User: The target is an HTH arsR-type domain-containing protein from unclassified Spirochaetota.

Target sequence: MVQNKLAKVEEGAALLKALSHPVRLLILKTLMKEKCNVTNLEKISGLSQSGVSQHLRILRLSGIIEAQRDGKEICYKIINPMSVKVIEVLCSGSN

Starting nanobody, numbered sequentially along the chain: QVQLQESGGGLVQAGGSLRLSCAVSGSTSDIFAMDWYRQAPGKQRELVASLYTNVGTNYADSVKGRFTITRDNAKNTVYLQMNSLKPEDTAVYYCHARAWPDDGSFETDHYWGQGTQVTVSS

Here is the predicted structure of the unmutated complex.
């Protein structure tokens, strides 16, 4: 049994669990375009501010995004490169 | 919706430098990545460099350490700084944008410039 290969599979599964929600996929897709567009997520998702904030917390605690202060705003940066690849695969299509 | 226009190509001696520019207009807020591709005669188009809007950069191994992709702070112009140029860098260079419009589409939109010729002489 190769210990390192099992740990990689477990990391992949944890990543997919963290991404397995429409709102969290939407958040990441939006953050890939610009880091300070989080307030728009309430409009797009139809969720309250607290609902969006709960999903942001899940992504942050999962190590996928990191909060940064940019002036008076709280912005988020994607810090897990594999999450970017997953989003791109899900968004690949006829274009 | 997104329009790309490259400039800055030309003839340069081996060992020299050149900076390509890509002017970006239209729905620029939809863009999540800007890329440079190149195509040498008789070869397939290959990715040279990528700049993700909010993630980072990526480079082909053949250009790592020599080429740098950057963006204007307004996200209107993307550059490819090419240093230590070699004859094998001779190609048509294409600017490319990947975008997700806010129209409910889940699929990636791709936009291409017309290309700019770079020729590196011995």
């Amino acid at each position: 049994m190769v210990q390192n290969k099992l740990a990689k599979v477990e990391e992949g599964a944890a990543l997919l669990k963290a991404l397995s929600h429409p709102v969290r996929l939407l958040i990441l897709k939006t953050l890939m375009k610009e880091k300070c567009n989080v307030t728009n997520l309430e409009k797009i998702s139809g969720l309250s501010q607290s609902g969006v904030s709960q999903h942001l917390r899940i992504l942050r605690l999962s190590g996928i995004i990191e909060a940064q202060r940019d002036g008076k705003e709280i912005c988020y940066k994607i810090i897990n490169p594999m999450s970017v690849k997953v989003i791109e695969v899900l968004c690949s299509g006829s274009n | 919706q997104v329009q790309l226009q490259e400039s800055g190509g030309g003839l340069v001696q081996a060992g020299g430098s050149l900076r390509l520019s890509c002017a970006v207009s239209g729905s620029t807020s939809d863009i999540f990545a800007m890329d440079w591709y190149r195509q040498a005669p008789g070869k397939q188009r290959e990715l040279v460099a990528s700049l993700y809007t909010n993630v980072g950069t990526n480079y082909a191994d053949s250009v790592k350490g020599r080429f740098t992709i950057t963006r204007d702070n307004a996200k209107n112009t993307v550059y490819l700084q090419m240093n230590s140029l070699k004859p094998e860098d001779t190609a048509v260079y294409y600017c490319h944008a990947r975008a997700w419009p806010d129209d409910g589409s889940f699929e990636t939109d791709h936009y291409w410039g017309q290309g700019t010729q770079v020729t590196v002489s011995s």

Advisor: Every structure and outcome here reflects a computed prediction of the interface, not a laboratory measurement.

User: What does W100→F do in the nanobody's CDR3?

Advisor: It is predicted to be beneficial, and this variant becomes the working design. Phenylalanine rests against the same target residues as tryptophan: K29, M32, K33, I87 and C91. A main-chain hydrogen bond to K33 disappears, as do binder D102's salt bridge to that lysine and the contacts of binder Y52 and E107 with target M32 and G93. The smaller ring may fit this largely nonpolar patch more comfortably, though the contacts alone don't explain the gain.

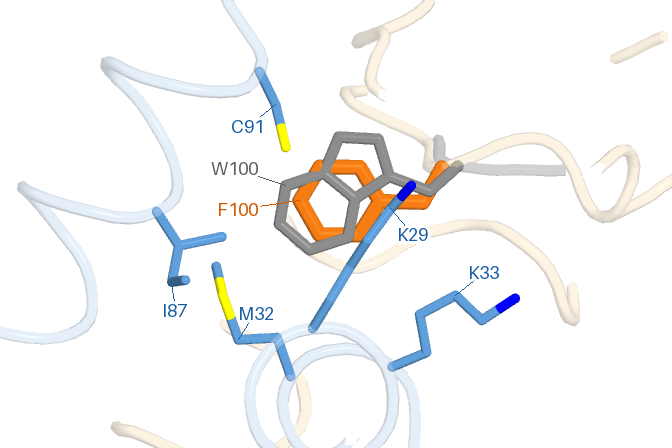
W100→F, with the old side chain in gray, the new one in orange, and target K29, M32, K33, I87 and C91 in blue. These views use one predicted model apiece and draw its polar contacts as dashes; the text follows the consensus of the predictions, so the two can differ.

User: How about S29→G in CDR1?

Advisor: The change is predicted to be neutral, so serine stays. Both serine and glycine only graze target K33, which suggests that the serine hydroxyl contributes little to the interface.

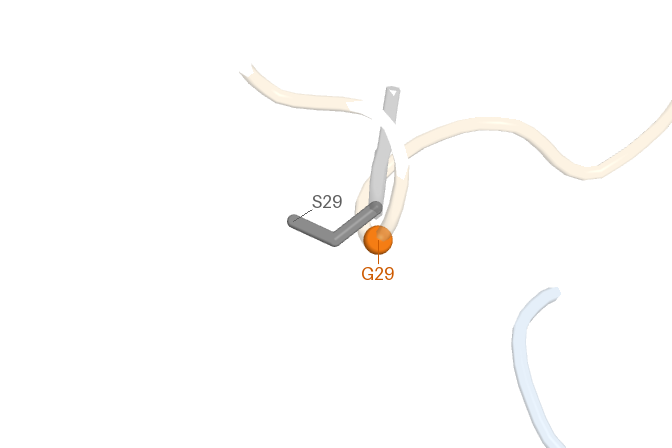
S29→G, with no target residue near enough to be drawn.

User: And its neighbor, D30→N?

Advisor: This variant ranks about the same and is not carried forward. The salt bridge to target K33 becomes a hydrogen bond, so a neutral amide appears able to stand in for the acid. Binder G104 gains a backbone hydrogen bond to target K29, while binder F32 and F100 lose touch with target E88 and K33, respectively.

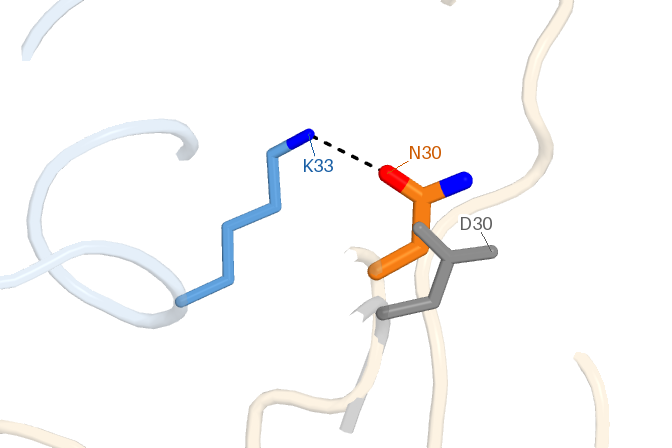
D30→N beside target K33.

User: What happens with F100→I?

Advisor: It is predicted to be harmless, without improving on phenylalanine, which stays. Isoleucine still meets target K29, K33 and C91 but no longer reaches M32 or I87, and binder T108 loses its backbone pairing with C91. New polar contacts may compensate: the binder's backbone bonds to K33 at position 100 and to K29 at P101 and D103, and D102 regains its salt bridge to K33.

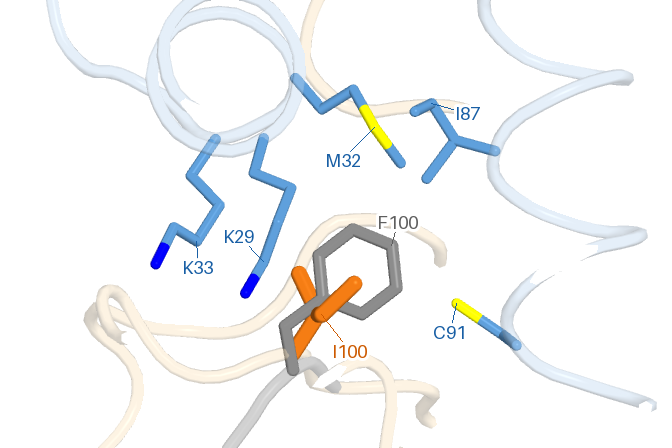
F100→I among target K29, M32, K33, I87 and C91.

User: How does F100→L compare?

Advisor: It ranks worse than the working design. The prediction cannot place this variant reliably, so there are no new contacts to compare with those of the ring. Leucine and isoleucine are equally large and both hydrophobic, so shape may matter here, but why only one is tolerated remains unexplained.

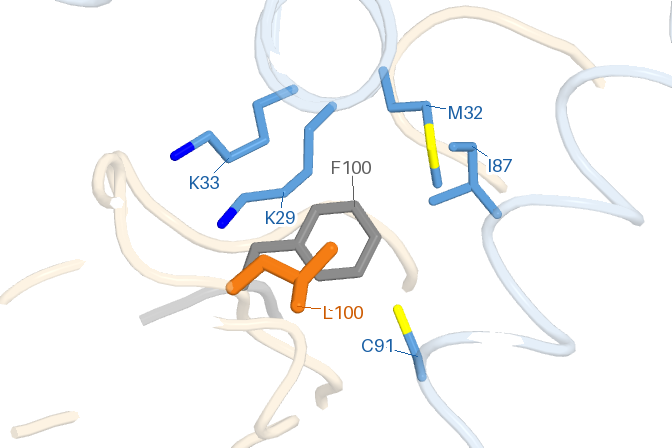
F100→L with target K29, M32, K33, I87 and C91.

User: What about N54→G in CDR2?

Advisor: That is predicted to diminish binding, and asparagine is retained. In the working design, its amide hydrogen-bonds to the backbone of target L31 and Y76, and it leans against K35. Glycine has no side chain for those bonds and only brushes K35, a likely cause of the decline. Elsewhere, binder P101 and D102 gain polar contacts with target K29 and K33, while binder F32 leaves target E88 and T108 loses its backbone pairing with target C91.

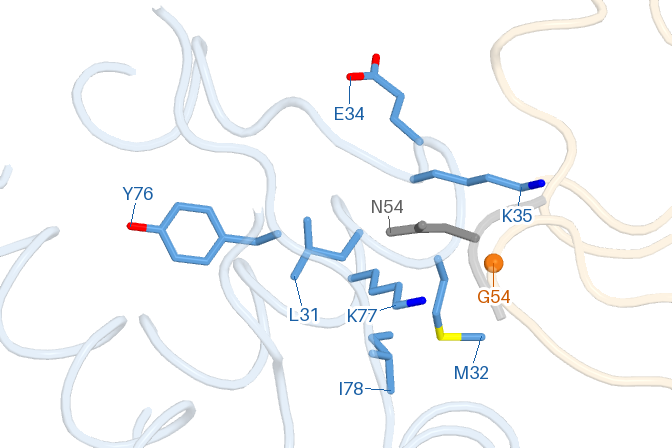
N54→G near target L31, M32, E34, K35, Y76, K77 and I78.

User: In the same loop, how does Y52→Q fare?

Advisor: The variant is predicted to bind worse and is set aside. Tyrosine lies against target V84 and E88 and hydrogen-bonds to E88. Glutamine preserves the bond but gives up the packing, and binder V55 also loses contact with target I78. The ring's broad surface therefore seems to supply something that the hydrogen bond alone cannot.

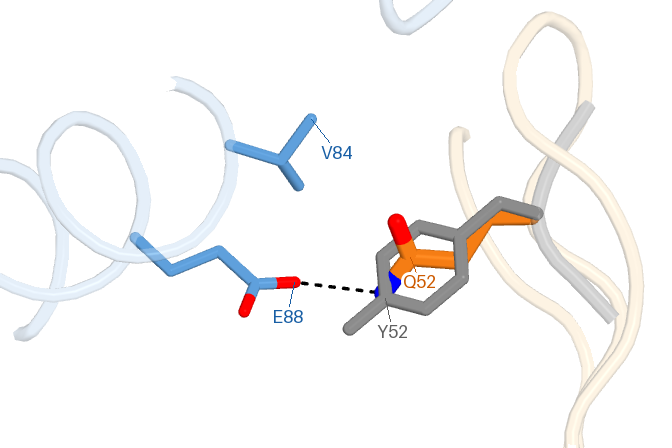
Y52→Q next to target V84 and E88.

User: What is the effect of V55→G?

Advisor: It is predicted to be strongly deleterious, so valine stays. This CDR2 side chain nestles against target I78 and V84, a natural match of aliphatic groups. With glycine, no dependable binding arrangement emerges. Losing that hydrophobic cover probably matters, and glycine may also loosen the loop.

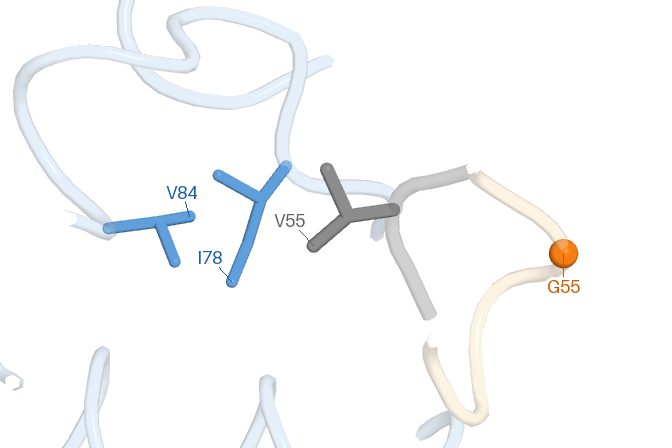
V55→G laid onto the earlier design's pose, with target I78 and V84.

User: Back in CDR1, what does F32→R do?

Advisor: It ranks far worse and is dropped. Phenylalanine sits against target M32, K33 and E88, whereas the arginine variant has no trustworthy placement. Although arginine could in principle pair with E88, it would bring positive charge next to K33 and take a nonpolar ring away from M32, either of which might account for the result.

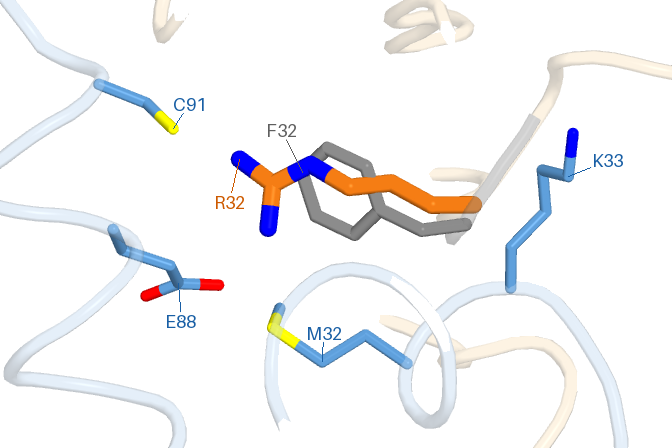
F32→R with target M32, K33, E88 and C91.

User: And F100→V in CDR3?

Advisor: This variant is predicted to bind far worse than the working design, and its position on the target is uncertain. Valine is branched like isoleucine but one carbon smaller. It may be too short to fill the space that phenylalanine occupies between target K29, M32, K33, I87 and C91.

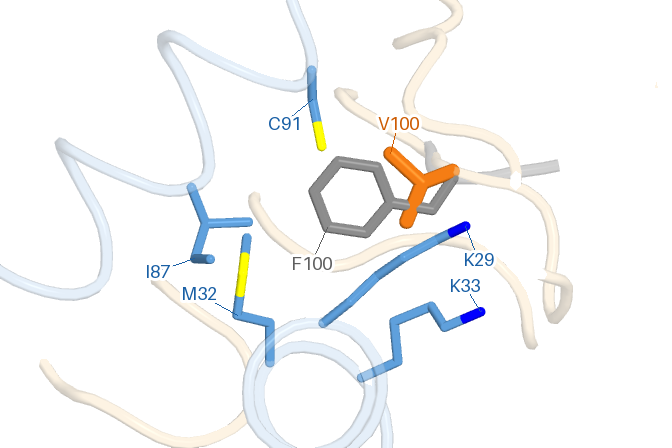
F100→V amid target K29, M32, K33, I87 and C91.

User: How does D30→Y turn out?

Advisor: It is predicted to be harmful, so aspartate remains. Tyrosine makes only glancing contact with target K33 in place of the salt bridge, and binder F32 slips away from target E88. Given that asparagine is tolerated, this position seems to favor a compact polar group that can bond to the lysine.

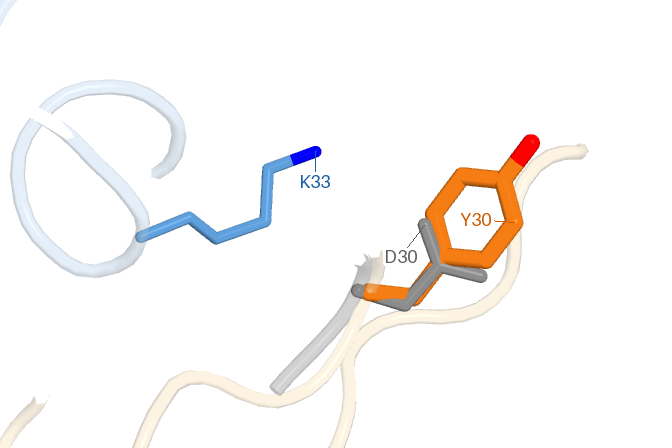
D30→Y alongside target K33.

User: What about N54→E?

Advisor: The change is predicted to diminish binding sharply and is not kept. No reliable complex is modelled, so the reason can only be inferred. Asparagine can donate hydrogen bonds to the target backbone at L31 and Y76, while glutamate is longer, charged and normally only an acceptor. Like glycine, it removes the donor, and it may also force a charge against backbone oxygens.

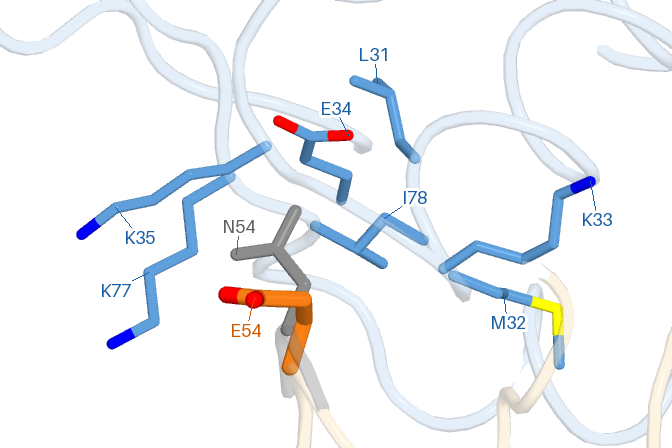
N54→E near target L31, M32, K33, E34, K35, K77 and I78.

User: Farther along CDR3, what does T108→I do?

Advisor: It is predicted to be neutral, and the working design keeps threonine. Hydrogen bonds to the backbone of target C91 give way to packing against E88 and C91, while binder N54 gains a main-chain bond with target I78. The lost and gained interactions appear roughly to balance.

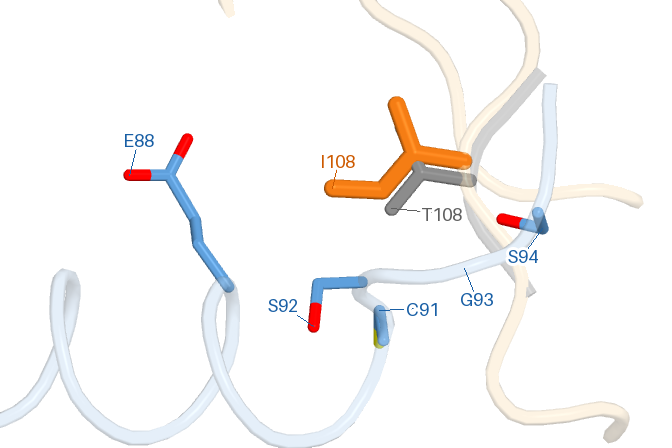
T108→I with target E88, C91, S92, G93 and S94.

User: How does F100→D rank?

Advisor: Far worse, so phenylalanine stays. The prediction does not settle on a bound arrangement for this variant. Target K29 and K33 might look like partners for an acid, but the ring also covers M32, I87 and C91. A short, charged side chain probably cannot cover that surface and would be costly to bury there.

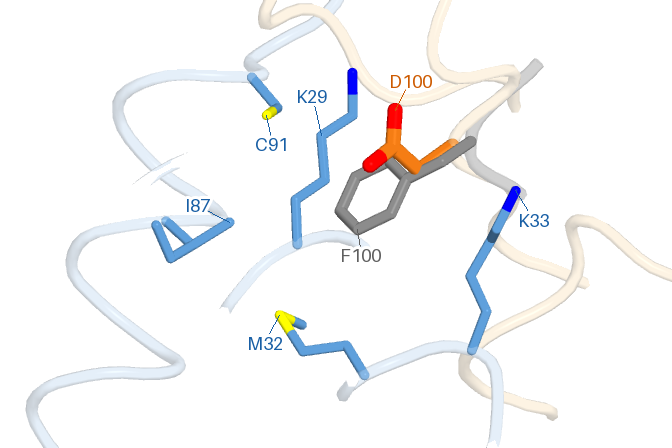
F100→D laid onto the earlier design's pose, with target K29, M32, K33, I87 and C91.

User: What happens with S29→V?

Advisor: It is predicted to be very harmful and is discarded. Serine hardly reaches target K33, yet the valine variant cannot be placed with any certainty, so the contacts don't explain this. Since glycine is tolerated, one possibility is that CDR1 needs a small residue here to hold its shape.

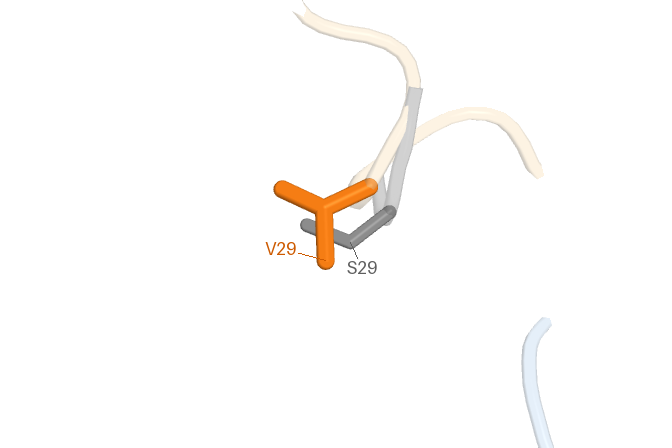
S29→V, with no target residue close enough to show.

User: What does G104→W do in CDR3?

Advisor: It is predicted to boost binding and joins F100 in the working design. Glycine has no consistent contact with the target, whereas tryptophan reaches P22, L26 and S45 and hydrogen-bonds to the backbone of I44. Binder D102 and D103 also gain main-chain bonds to target K29, and D103 meets L26. Covering this extra helical surface plausibly outweighs the loss of binder F32's contact with target E88 and of T108's backbone pairing with target C91.

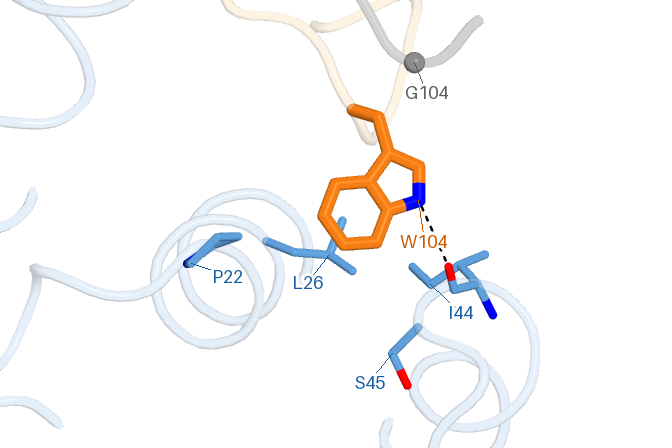
G104→W with target P22, L26, I44 and S45.

User: And nearby, F106→L?

Advisor: This change is predicted to be helpful on top of W104, and it is kept. Phenylalanine touches target L25, L90 and C91, while leucine holds on to just L90 and C91. The contacts offer no clear reason for the gain. A smaller hydrophobic side chain may simply sit more easily against that helix.

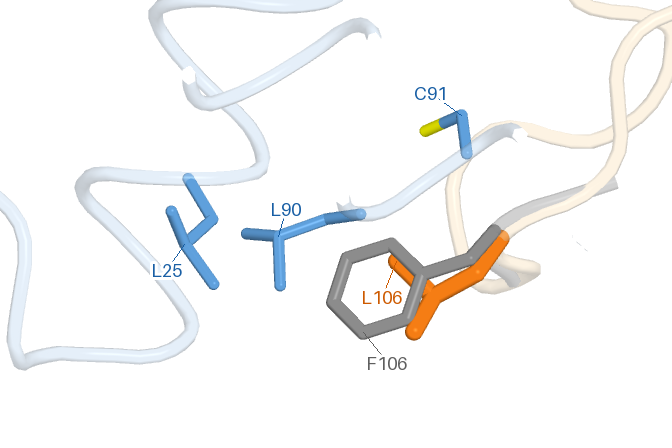
F106→L with target L25, L90 and C91.

User: Which design comes out best overall?

Advisor: The one combining W100→F, G104→W and F106→L. It ranks far better than the starting nanobody, and its interface is predicted with moderate confidence.

Final sequence: QVQLQESGGGLVQAGGSLRLSCAVSGSTSDIFAMDWYRQAPGKQRELVASLYTNVGTNYADSVKGRFTITRDNAKNTVYLQMNSLKPEDTAVYYCHARAFPDDWSLETDHYWGQGTQVTVSS

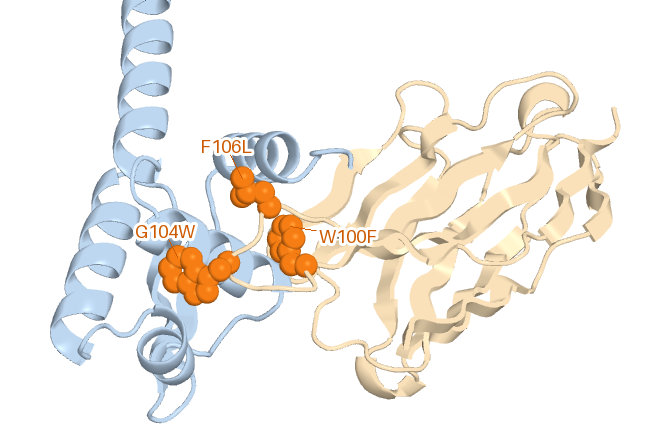
The whole final complex, with the target in pale blue, the binder in pale orange and the side chains that differ from the start as orange spheres.

User: What does this target want from a binder?

Advisor: The predictions favor hydrophobic cover of the target's helices, bordered by well-placed polar bonds. In CDR3, that means phenylalanine at 100 against target M32, I87, C91 and the neighboring lysines, with isoleucine an acceptable substitute. Tryptophan at 104 extends the interface to target P22 and L26, and leucine at 106 suits target L90 and C91. Bigger is not always better, since two of the three retained changes shrink a side chain.

In the other loops, the predictions favor keeping binder F32 against target M32 and K33, Y52 against V84 and E88, and V55 against I78 and V84. Among the binder's polar residues, N54 offers an amide to the target backbone at L31, and position 30 takes aspartate or asparagine to engage target K33. Binder R98 forms a salt bridge with target E88, though no variant tests it, and the CDR3 backbone bonds to target K29. Position 108 accepts threonine or isoleucine.

The predictions argue against leucine at binder position 100, and more strongly against valine or aspartate there. They also disfavor arginine at 32, glutamine at 52, glycine or glutamate at 54, glycine at 55 and tyrosine at 30. Position 29 appears best left as serine or glycine, even though it scarcely meets the target.